Designing an antibody against a TriTu family immunity protein

The target is a TriTu family immunity protein from Clostridium beijerinckii.

Target sequence: MHNIFRNWIKEKRNELLKLGVIVEICDFSNEKYKESPDPAQRIYLDTDFYTASICVWESGQMDVQIINISTGEQILYDYKDNLGKDIDFNIILKPYIDKIVEYPKEYKKKF

Starting antibody Fv, numbered sequentially along each chain (H: marks heavy, L: light, and target residues have no prefix): VH: EVQLLESGGGLEQPGGSLRLSCVVSGFTVYKMVSNWVRQAPGKGLEWVAIIQYGVNDKYHADSVKGRFTISRDDSKNTLFLQMNNLRAEDTAVYYCTTYGVNKDMQISFFWGQGTLVTVSS VL: DIVMTQSPLSLPVSPGEPASISCRSTQSAKFFLGYSLDWYLQKPGQSPQLLIYLASYRASGVPDRFSGSGSGTYFTLKISRVEAEDFGVYYCVQDKNNRYTFGQGTKLEIK

Computed backbone of the complex, before any changes:
């Protein structure tokens, strides 16, 4: 599960950069995380207005947090206990990506 | 003022090697995706290779896979294309091109002026 | 394998007239809120320059007489009034799955 997410984000990060989204893929290769019974992949997504964290576990759990960077307000926290077996991250993550990619509209309002 | 300056082109024989360089100056792109794109004489544009920002994930066109290698030295703001086992069909002007965001999250796109590679016996 | 097909391949036009160039892809360029399709102009003796990214966003410094539109597999670049500096070869490009695919080019030339 978490490896499918890692491969998906590696394929999408250039396209996300064109939308004004910087992706950081967390490295969990240290000894502590290698021994986890439920390994995970976390990414951070940063725009001019939002920072988001998405984590996907091998078990099929996922959490998402979105924070407004200027106010520190948590805009969204979602948790999914089980993503199921037929995973399409383009569908699963669309509402979260759409939320943070308001950048072109919000950037113009800064002026 | 941002400039991408390619160098390392020239005349080579089939089976030979060349290393292209592209130096980025005048603007520090905070996160940068870099490509090589080539144009054979009188022809259109053809993508050659890409290197992602933040990691060294690299992808190459099928026509050059196994022969060409893209790389980057961040300490020198320099993009490279190592070209081995050159063929006549590799004859082209080679452009480096990059896009990325600055500190203010503004996306920018840049192209170099190109460097000519000629492969003939 | 993505194939990008431009039409027309040659477009004679007089300064002051409108121009329209189309681009068709064998695979959808859809990506979240937008389309990973860009338009470039290569003037004689020059390197390519970006006009439009994500199908409809004008790059910095590009005049508002240029507009991009389209969805899915079919995209159009329009010039409302052709100026002398607009002549050259126009390329559409799909940026997908960590690779670029270029159309064959459309030569905009003086009638």
């Amino acid at each position: 599960m978490h490896n499918i997410f890692r491969n998906w984000i590696k394929e999408k990060r250039n396209e996300l950069l064109k939308l004004g989204v910087i992706v950081e893929i967390c490295d969990f290769s240290n000894e502590k995380y290698k021994e986890s019974p439920d390994p995970a992949q976390r990414i951070y997504l940063d725009t001019d207005f939002y920072t988001a964290s998405i984590c996907v576990w091998e078990s099929g759990q996922m959490d998402v947090q979105i924070i407004n960077i200027s106010t520190g307000e948590q805009i969204l926290y979602d948790y999914k206990d089980n993503l199921g077996k037929d995973i399409d991250f383009n569908i699963i993550l669309k509402p979260y990506i759409d939320k943070i990619v308001e950048y072109p509209k919000e950037y113009k309002k800064k002026f | 003022e941002v400039q991408l300056l390619e160098s390392g082109g020239g005349l080579e024989q089939p089976g030979g090697s060349l290393r292209l360089s592209c130096v980025v100056s005048g603007f520090t792109v905070y996160k940068m995706v870099s490509n090589w794109v080539r144009q054979a004489p009188g022809k259109g544009l053809e993508w050659v290779a890409i290197i992602q920002y933040g990691v060294n994930d690299k992808y190459h066109a099928d026509s050059v896979k196994g022969r060409f290698t893209i790389s980057r030295d961040d300490s020198k703001n320099t993009l490279f294309l190592q070209m081995n086992n050159l063929r006549a069909e590799d004859t082209a002007v080679y452009y480096c091109t990059t896009y990325g965001v600055n500190k203010d999250m503004q996306i920018s796109f840049f192209w170099g002026q190109g460097t000519l590679v000629t492969v003939s016996s | 394998d993505i194939v990008m097909t431009q039409s027309p391949l040659s477009l004679p036009v007089s300064p002051g007239e409108p121009a329209s160039i189309s681009c068709r892809s064998t695979q959808s360029a859809k990506f979240f809120l937008g389309y990973s399709l860009d338009w470039y102009l290569q003037k004689p003796g020059q390197s390519p320059q970006l006009l439009i990214y994500l199908a409809s966003y004008r790059a910095s410094g590009v005049p508002d007489r240029f507009s991009g539109s389209g969805s899915g597999t079919y995209f159009t670049l329009k010039i409302s009034r052709v100026e002398a500096e607009d002549f050259g070869v126009y390329y559409c490009v799909q940026d997908k799955n960590n690779r670029y695919t270029f159309g064959q080019g459309t030569k905009l030339e003086i009638k």

Every structure and outcome here is a computed view of the interface, not a lab measurement.

1. Is it worth changing H:tyrosine 53 to phenylalanine and H:tyrosine 99 to serine? Prediction: probably not; binding falls. In CDR-H2, phenylalanine lacks the hydroxyl that hydrogen-bonds to the Val23 backbone. In CDR-H3, serine is too short to replace tyrosine's packing against Leu17 and Lys18. The pose also shifts, and the starting antibody remains the working design.

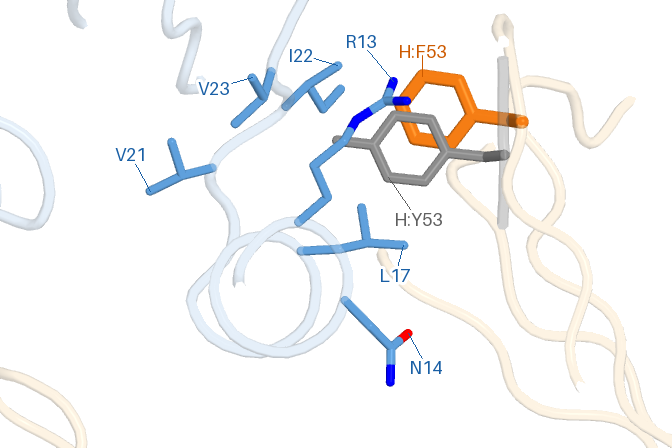
H:Tyr53 to phenylalanine near Arg13, Leu17 and Val23, with the old side chain gray, the new one orange and target residues blue. Each close-up shows one of several predicted models, with close polar atoms joined by dashes; a bond that most other predictions lack is treated as absent in the text.

2. Is changing H:aspartate 57 to leucine and L:leucine 33 to tyrosine deleterious to binding? Prediction: yes, it is. H:Leu57 in CDR-H2 packs against Lys10, while L:Tyr33 in CDR-L1 extends leucine's packing and hydrogen-bonds to Ile97 and Asp98. These gains don't explain the decline, though L:Asp95 does lose its salt bridge to Lys18.

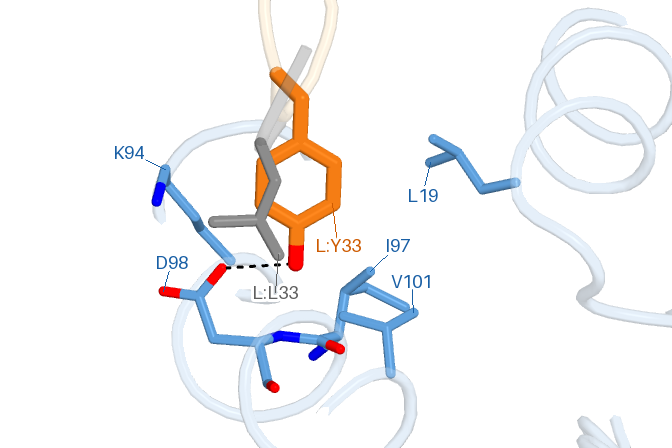
L:Leu33 to tyrosine, with Leu19, Ile97, Asp98 and Val101.

3. What's the verdict on H:glycine 54 to aspartate with L:leucine 33 to serine? Prediction: favourable, with improved binding. The small, polar L:Ser33 leaves Asp98 and Val101 and rests against Lys94. In CDR-H2, H:Asp54 only grazes Arg13, but nearby H:Asp57 gains a salt bridge to it. Either change could be responsible, and both enter the working design.

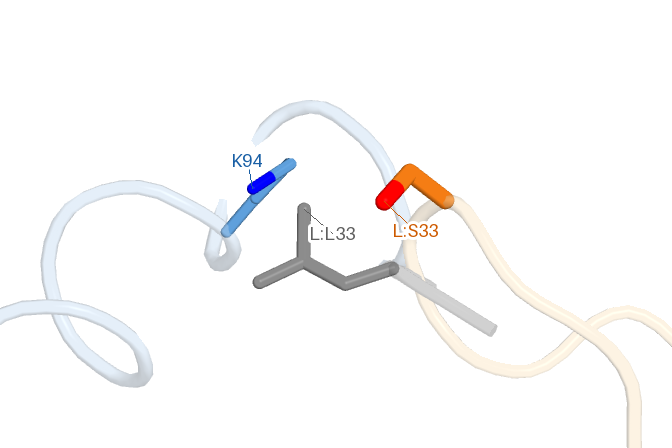
L:Leu33 to serine beside Lys94, with the old binder laid onto the new pose.

4. Does changing H:glutamine 52 to serine and H:isoleucine 107 to valine loosen the hold on the target? Prediction: no, the hold becomes firmer. Position 52 in CDR-H2 makes little contact before or after, and valine in CDR-H3 keeps isoleucine's packing on Lys18. The smaller side chains may let neighbours settle: H:Asp54 now forms a salt bridge with Arg13, and L:Ser33 hydrogen-bonds to Lys94. Both changes are kept.

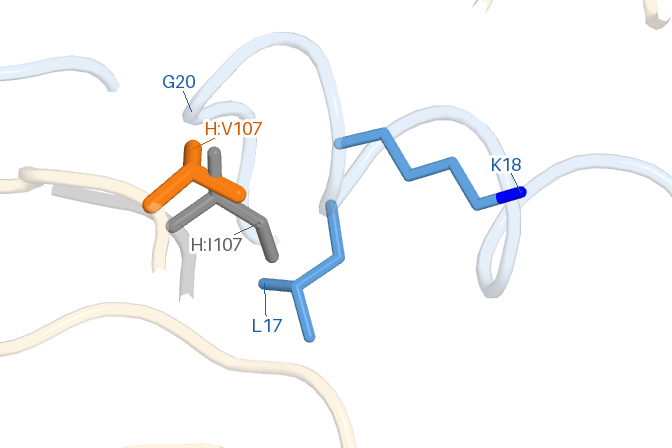
H:Ile107 to valine, with Leu17, Lys18 and Gly20.

5. Would H:valine 107 to tyrosine with L:asparagine 98 to lysine be an upgrade for binding? Prediction: no, a downgrade. H:Tyr107 still packs on Lys18, but H:Phe109 loses its contact there, perhaps crowded out. In CDR-L3, lysine retains a hydrogen bond to Glu11 but drops the one asparagine's amide makes to Asn14. The working design stays.

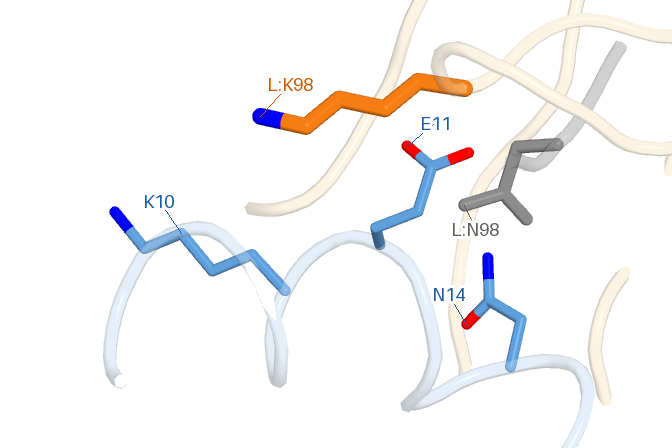
L:Asn98 to lysine, with Lys10, Glu11 and Asn14.

6. Is there anything to gain from H:aspartate 104 to arginine and H:methionine 105 to glycine? Prediction: not for binding, which stays about the same. Position 104 in CDR-H3 only brushes Asp48 with either charge. Glycine gives up methionine's packing on Gly20, Ile22, Thr47 and Asp48, so that patch may contribute little, or gains elsewhere may compensate. Neither change is kept.

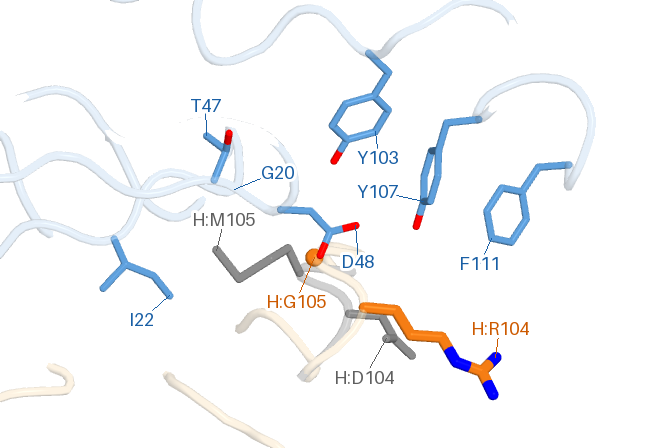
H:Met105 to glycine and H:Asp104 to arginine, near Ile22, Thr47 and Asp48.

7. Is binding harmed by H:aspartate 104 to glutamate and L:asparagine 98 to glutamine? Prediction: no, the pair is roughly neutral. H:Glu104 stays at the fringe of Asp48. The longer amide of L:Gln98 trades hydrogen bonds with Glu11 and Asn14 for one to the Lys10 backbone, which may be a fair exchange. The working design is unchanged.

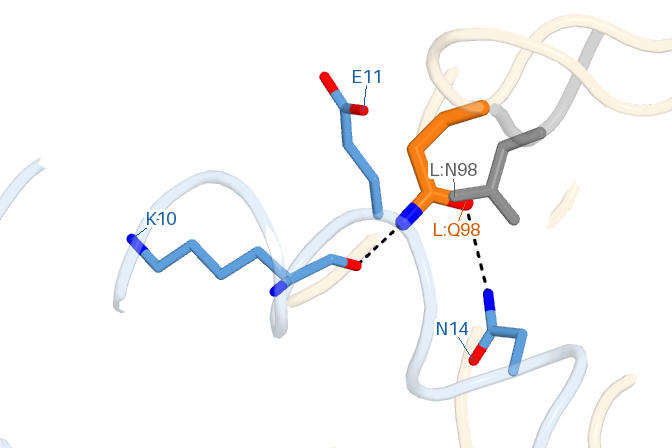
L:Asn98 to glutamine, with Lys10, Glu11 and Asn14.

8. How does H:aspartate 104 to arginine fare with L:leucine replacing serine 36? Prediction: neutral, with binding about the same. H:Arg104 again makes little contact. In CDR-L1, leucine replaces serine's hydrogen bond to Glu15 with packing against Glu15 and Lys18, suggesting that a polar group is optional here. Neither change is adopted.

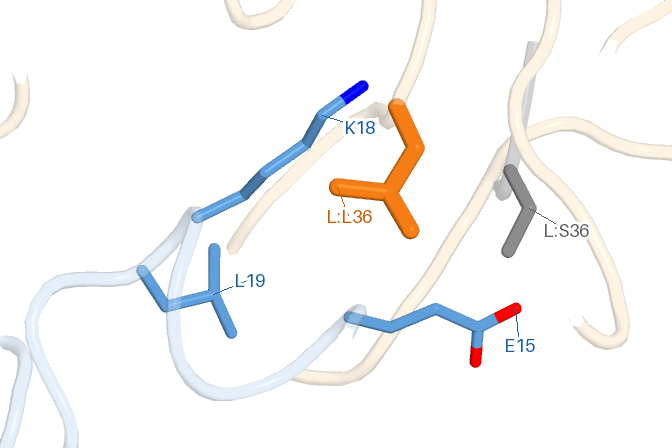
L:Ser36 to leucine, with Glu15, Lys18 and Leu19.

9. Do H:valine 107 to isoleucine and L:serine 36 to glycine weaken the grip? Prediction: no, it is essentially unaffected. The restored isoleucine only skims Leu17 and Lys18, and glycine cannot keep serine's hydrogen bond to Glu15. L:Asp95 regains its salt bridge to Lys18, possibly offsetting those losses. The working design stands.

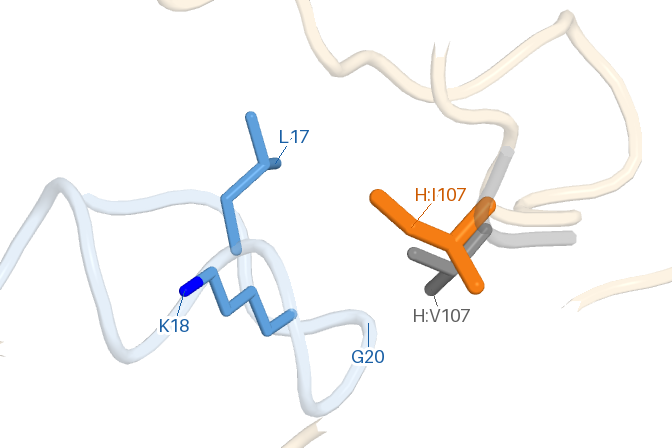
H:Val107 to isoleucine, with Leu17, Lys18 and Gly20.

10. Suppose we change H:methionine 32 to tyrosine and H:valine 55 to threonine. Is that a step up? Prediction: yes, an upgrade for binding. In CDR-H1, tyrosine loses even methionine's faint contact with Leu17, and threonine in CDR-H2 merely grazes Arg13. The benefit may be indirect, through loop shape: H:Ser52 gains hydrogen bonds to Arg13 and Asn14, and the H:Tyr53 backbone gains one to Arg13. Both changes join the working design.

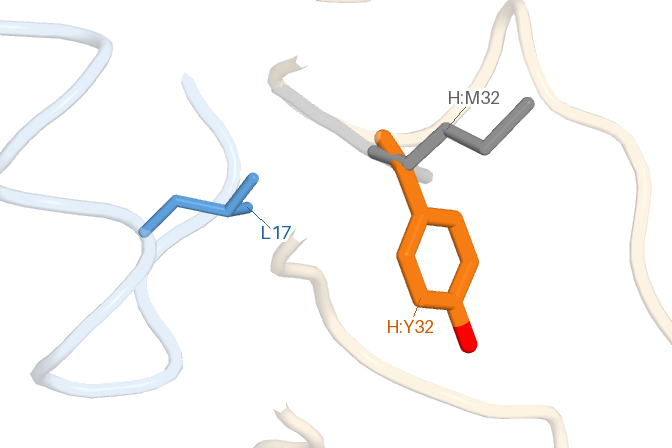
H:Met32 to tyrosine, with Leu17.

11. Are H:aspartate 57 to leucine and H:glycine 100 to tyrosine worth making? Prediction: probably not, as binding drops. Leucine adds packing on Lys10 and Arg13 but, as in variant 2, removes a negative charge from this basic patch. H:Tyr100 in CDR-H3 engages Leu17 no more than glycine does, and L:Asn97 loses its hydrogen bond to Lys12. Both changes are dropped.

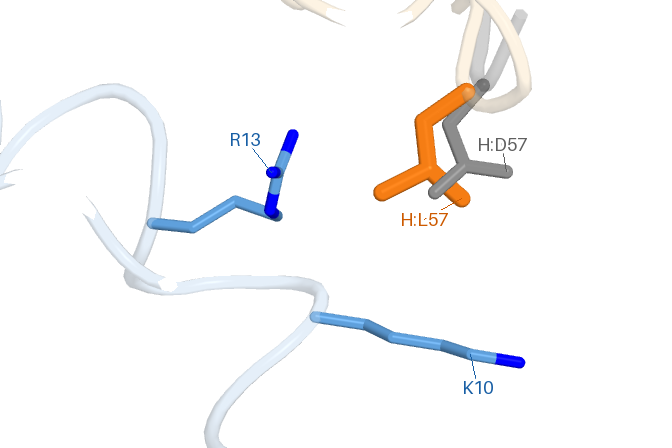
H:Asp57 to leucine, with Lys10 and Arg13.

12. Are H:valine 33 to threonine and H:glycine 100 to phenylalanine detrimental? Prediction: yes, binding suffers. Threonine in CDR-H1 keeps valine's packing on Asn14 and adds a hydrogen bond, while H:Phe100 hardly meets Leu17. H:Ser52 and H:Tyr53 both lose hydrogen bonds to Arg13, perhaps because a ring in place of glycine disturbs the neighbouring loops. The working design stays.

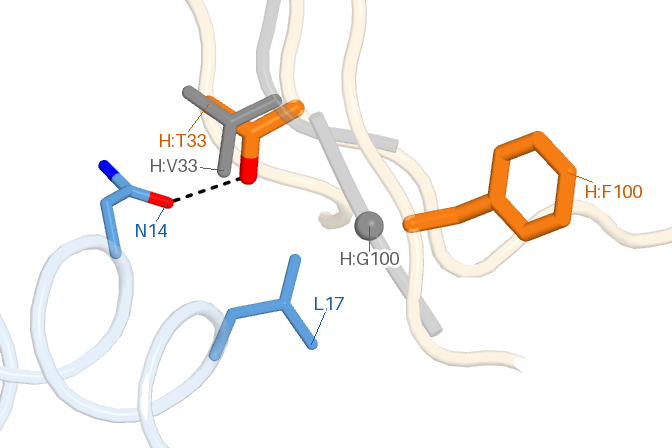
H:Val33 to threonine and H:Gly100 to phenylalanine, with Asn14 and Leu17.

13. What's the verdict on H:tyrosine 53 to methionine with H:glycine 100 to glutamate? Prediction: unfavourable, with much weaker binding. Neither new residue makes steady contact. Tyrosine's packing on Arg13 and Leu17 disappears along with its hydrogen bonds to Arg13 and Val23, suggesting that a flexible chain cannot replace the ring. Glutamate may add to the cost, and neither is kept.

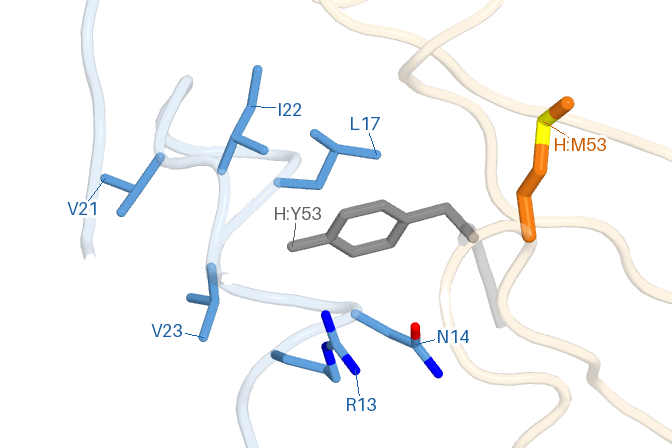
H:Tyr53 to methionine, with Arg13, Leu17 and Val23.

14. Do H:tyrosine 53 to arginine and H:tyrosine 99 to serine reduce the hold? Prediction: yes, greatly. H:Arg53 packs only on Ile22, abandoning Arg13, Leu17 and Val23. H:Ser99 loses tyrosine's hydrogen bond to the Asn14 backbone and its packing along Asn14, Leu17 and Lys18. Removing both rings probably leaves this helix poorly gripped, and the working design stands.

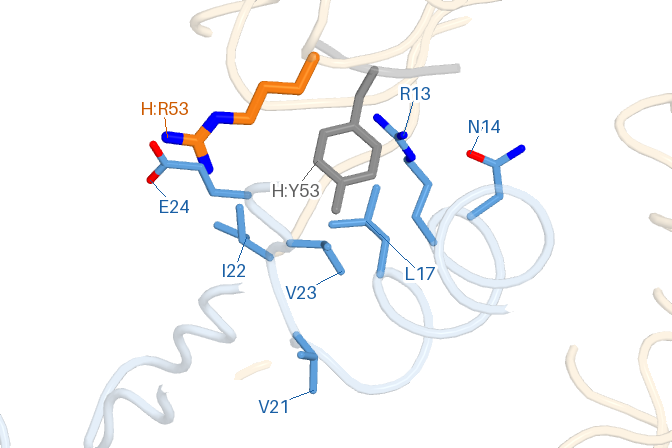
H:Tyr53 to arginine, with Arg13, Leu17, Ile22 and Val23.

15. Would H:tyrosine 53 to phenylalanine plus L:tyrosine 53 to phenylalanine improve binding? Prediction: no, it is a step down. Both rings keep their packing, the heavy chain's on Arg13 and Leu17 and the light chain's, from the framework, on Lys18. However, H:Phe53 loses the hydrogen bonds to Val23 and Arg13, and H:Ser52 loses its own. The heavy-chain hydroxyl is the likelier cause, though it isn't tested alone. Both tyrosines stay.

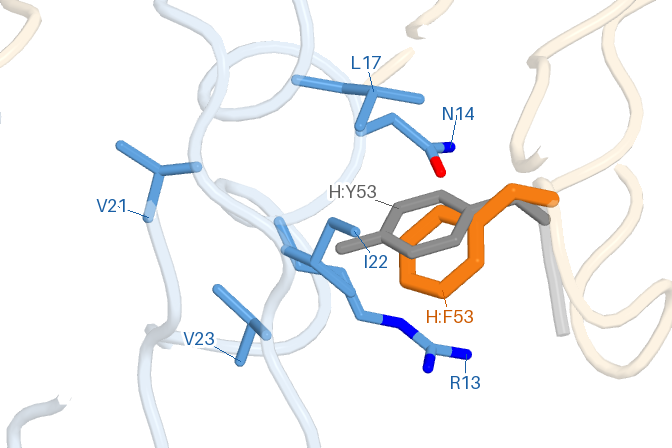
H:Tyr53 to phenylalanine, with Arg13, Leu17 and Val23.

16. Do H:threonine 55 to glutamate and H:phenylalanine 109 to leucine pay off? Prediction: probably not; binding declines. Glutamate might seem to suit Arg13, but makes no steady contact. In CDR-H3, leucine packs on the target's Phe111 instead of Lys18, whose long side chain may prefer a flat ring. H:Ser52 and H:Tyr53 also lose hydrogen bonds to Arg13. Neither change is kept.

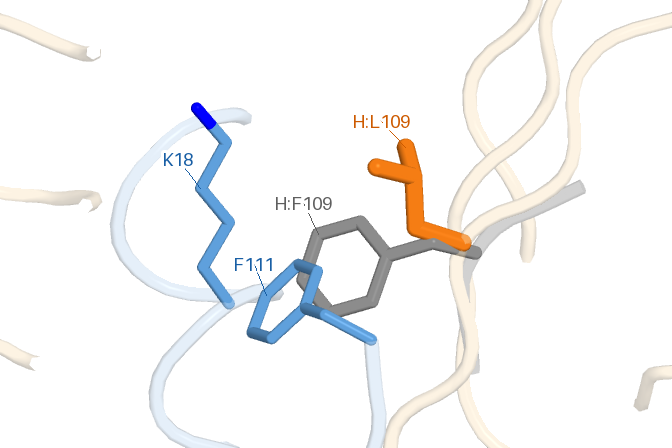
H:Phe109 to leucine, with Lys18 and Phe111.

17. Is changing H:tyrosine 53 to serine and L:asparagine 97 to glutamine deleterious? Prediction: yes, binding is far weaker. Serine has a hydroxyl but lacks tyrosine's reach, and makes no steady contact. In CDR-L3, glutamine gives up asparagine's hydrogen bond to Lys12 and only brushes Glu11. The working design is retained.

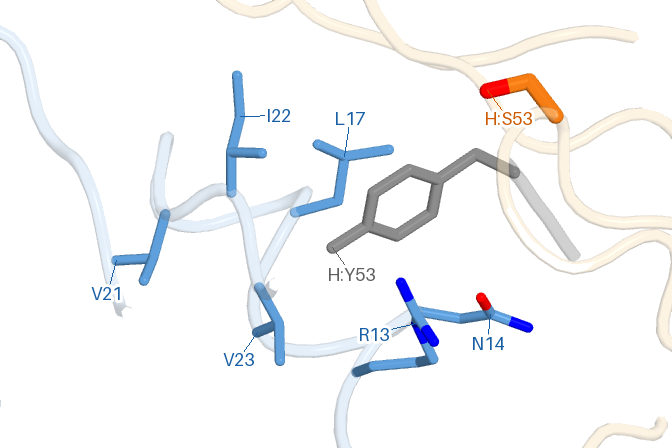
H:Tyr53 to serine, with Arg13, Leu17 and Val23.

The best design is variant 10, predicted to bind far better than the start and with a confidently modelled interface. It carries H:Tyr32, H:Ser52, H:Asp54, H:Thr55, H:Val107 and L:Ser33.

Final design: VH: EVQLLESGGGLEQPGGSLRLSCVVSGFTVYKYVSNWVRQAPGKGLEWVAIISYDTNDKYHADSVKGRFTISRDDSKNTLFLQMNNLRAEDTAVYYCTTYGVNKDMQVSFFWGQGTLVTVSS VL: DIVMTQSPLSLPVSPGEPASISCRSTQSAKFFSGYSLDWYLQKPGQSPQLLIYLASYRASGVPDRFSGSGSGTYFTLKISRVEAEDFGVYYCVQDKNNRYTFGQGTKLEIK

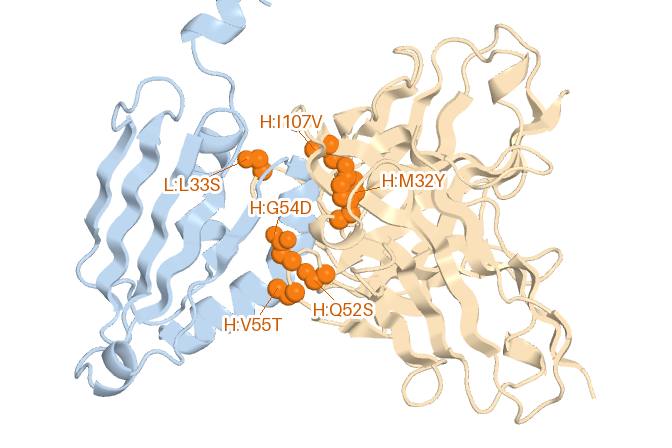
The final complex, with the target pale blue, the binder pale orange and changed side chains as orange spheres.

The predictions favour a binder that surrounds the target helix from Lys10 to Leu19. H:53 appears to need tyrosine, with a ring for Arg13 and Leu17 and a hydroxyl for the Val23 backbone; every variant replacing it does worse. H:Tyr99 lies along Asn14, Leu17 and Lys18. H:Val107, H:Phe109 and L:Tyr53 pack on Lys18, while L:Asp38 pairs with its charge. L:Phe31 covers Glu15, Leu16 and Leu19, and L:Phe32 reaches Trp8 and the helix from Asn90 to Ile97.

Small polar side chains suit the surrounding positions: H:Ser52 for Arg13 and Asn14, L:Ser33 for Lys94 and Asp98, and L:Asn97 for Lys12. H:104, H:105 and L:36 look tolerant. The predictions argue against losing the rings at H:53, H:99 or H:109, replacing H:Gly100, or putting leucine at H:57. Because all changes come in pairs, these single-position preferences are inferences, firmest where several variants agree.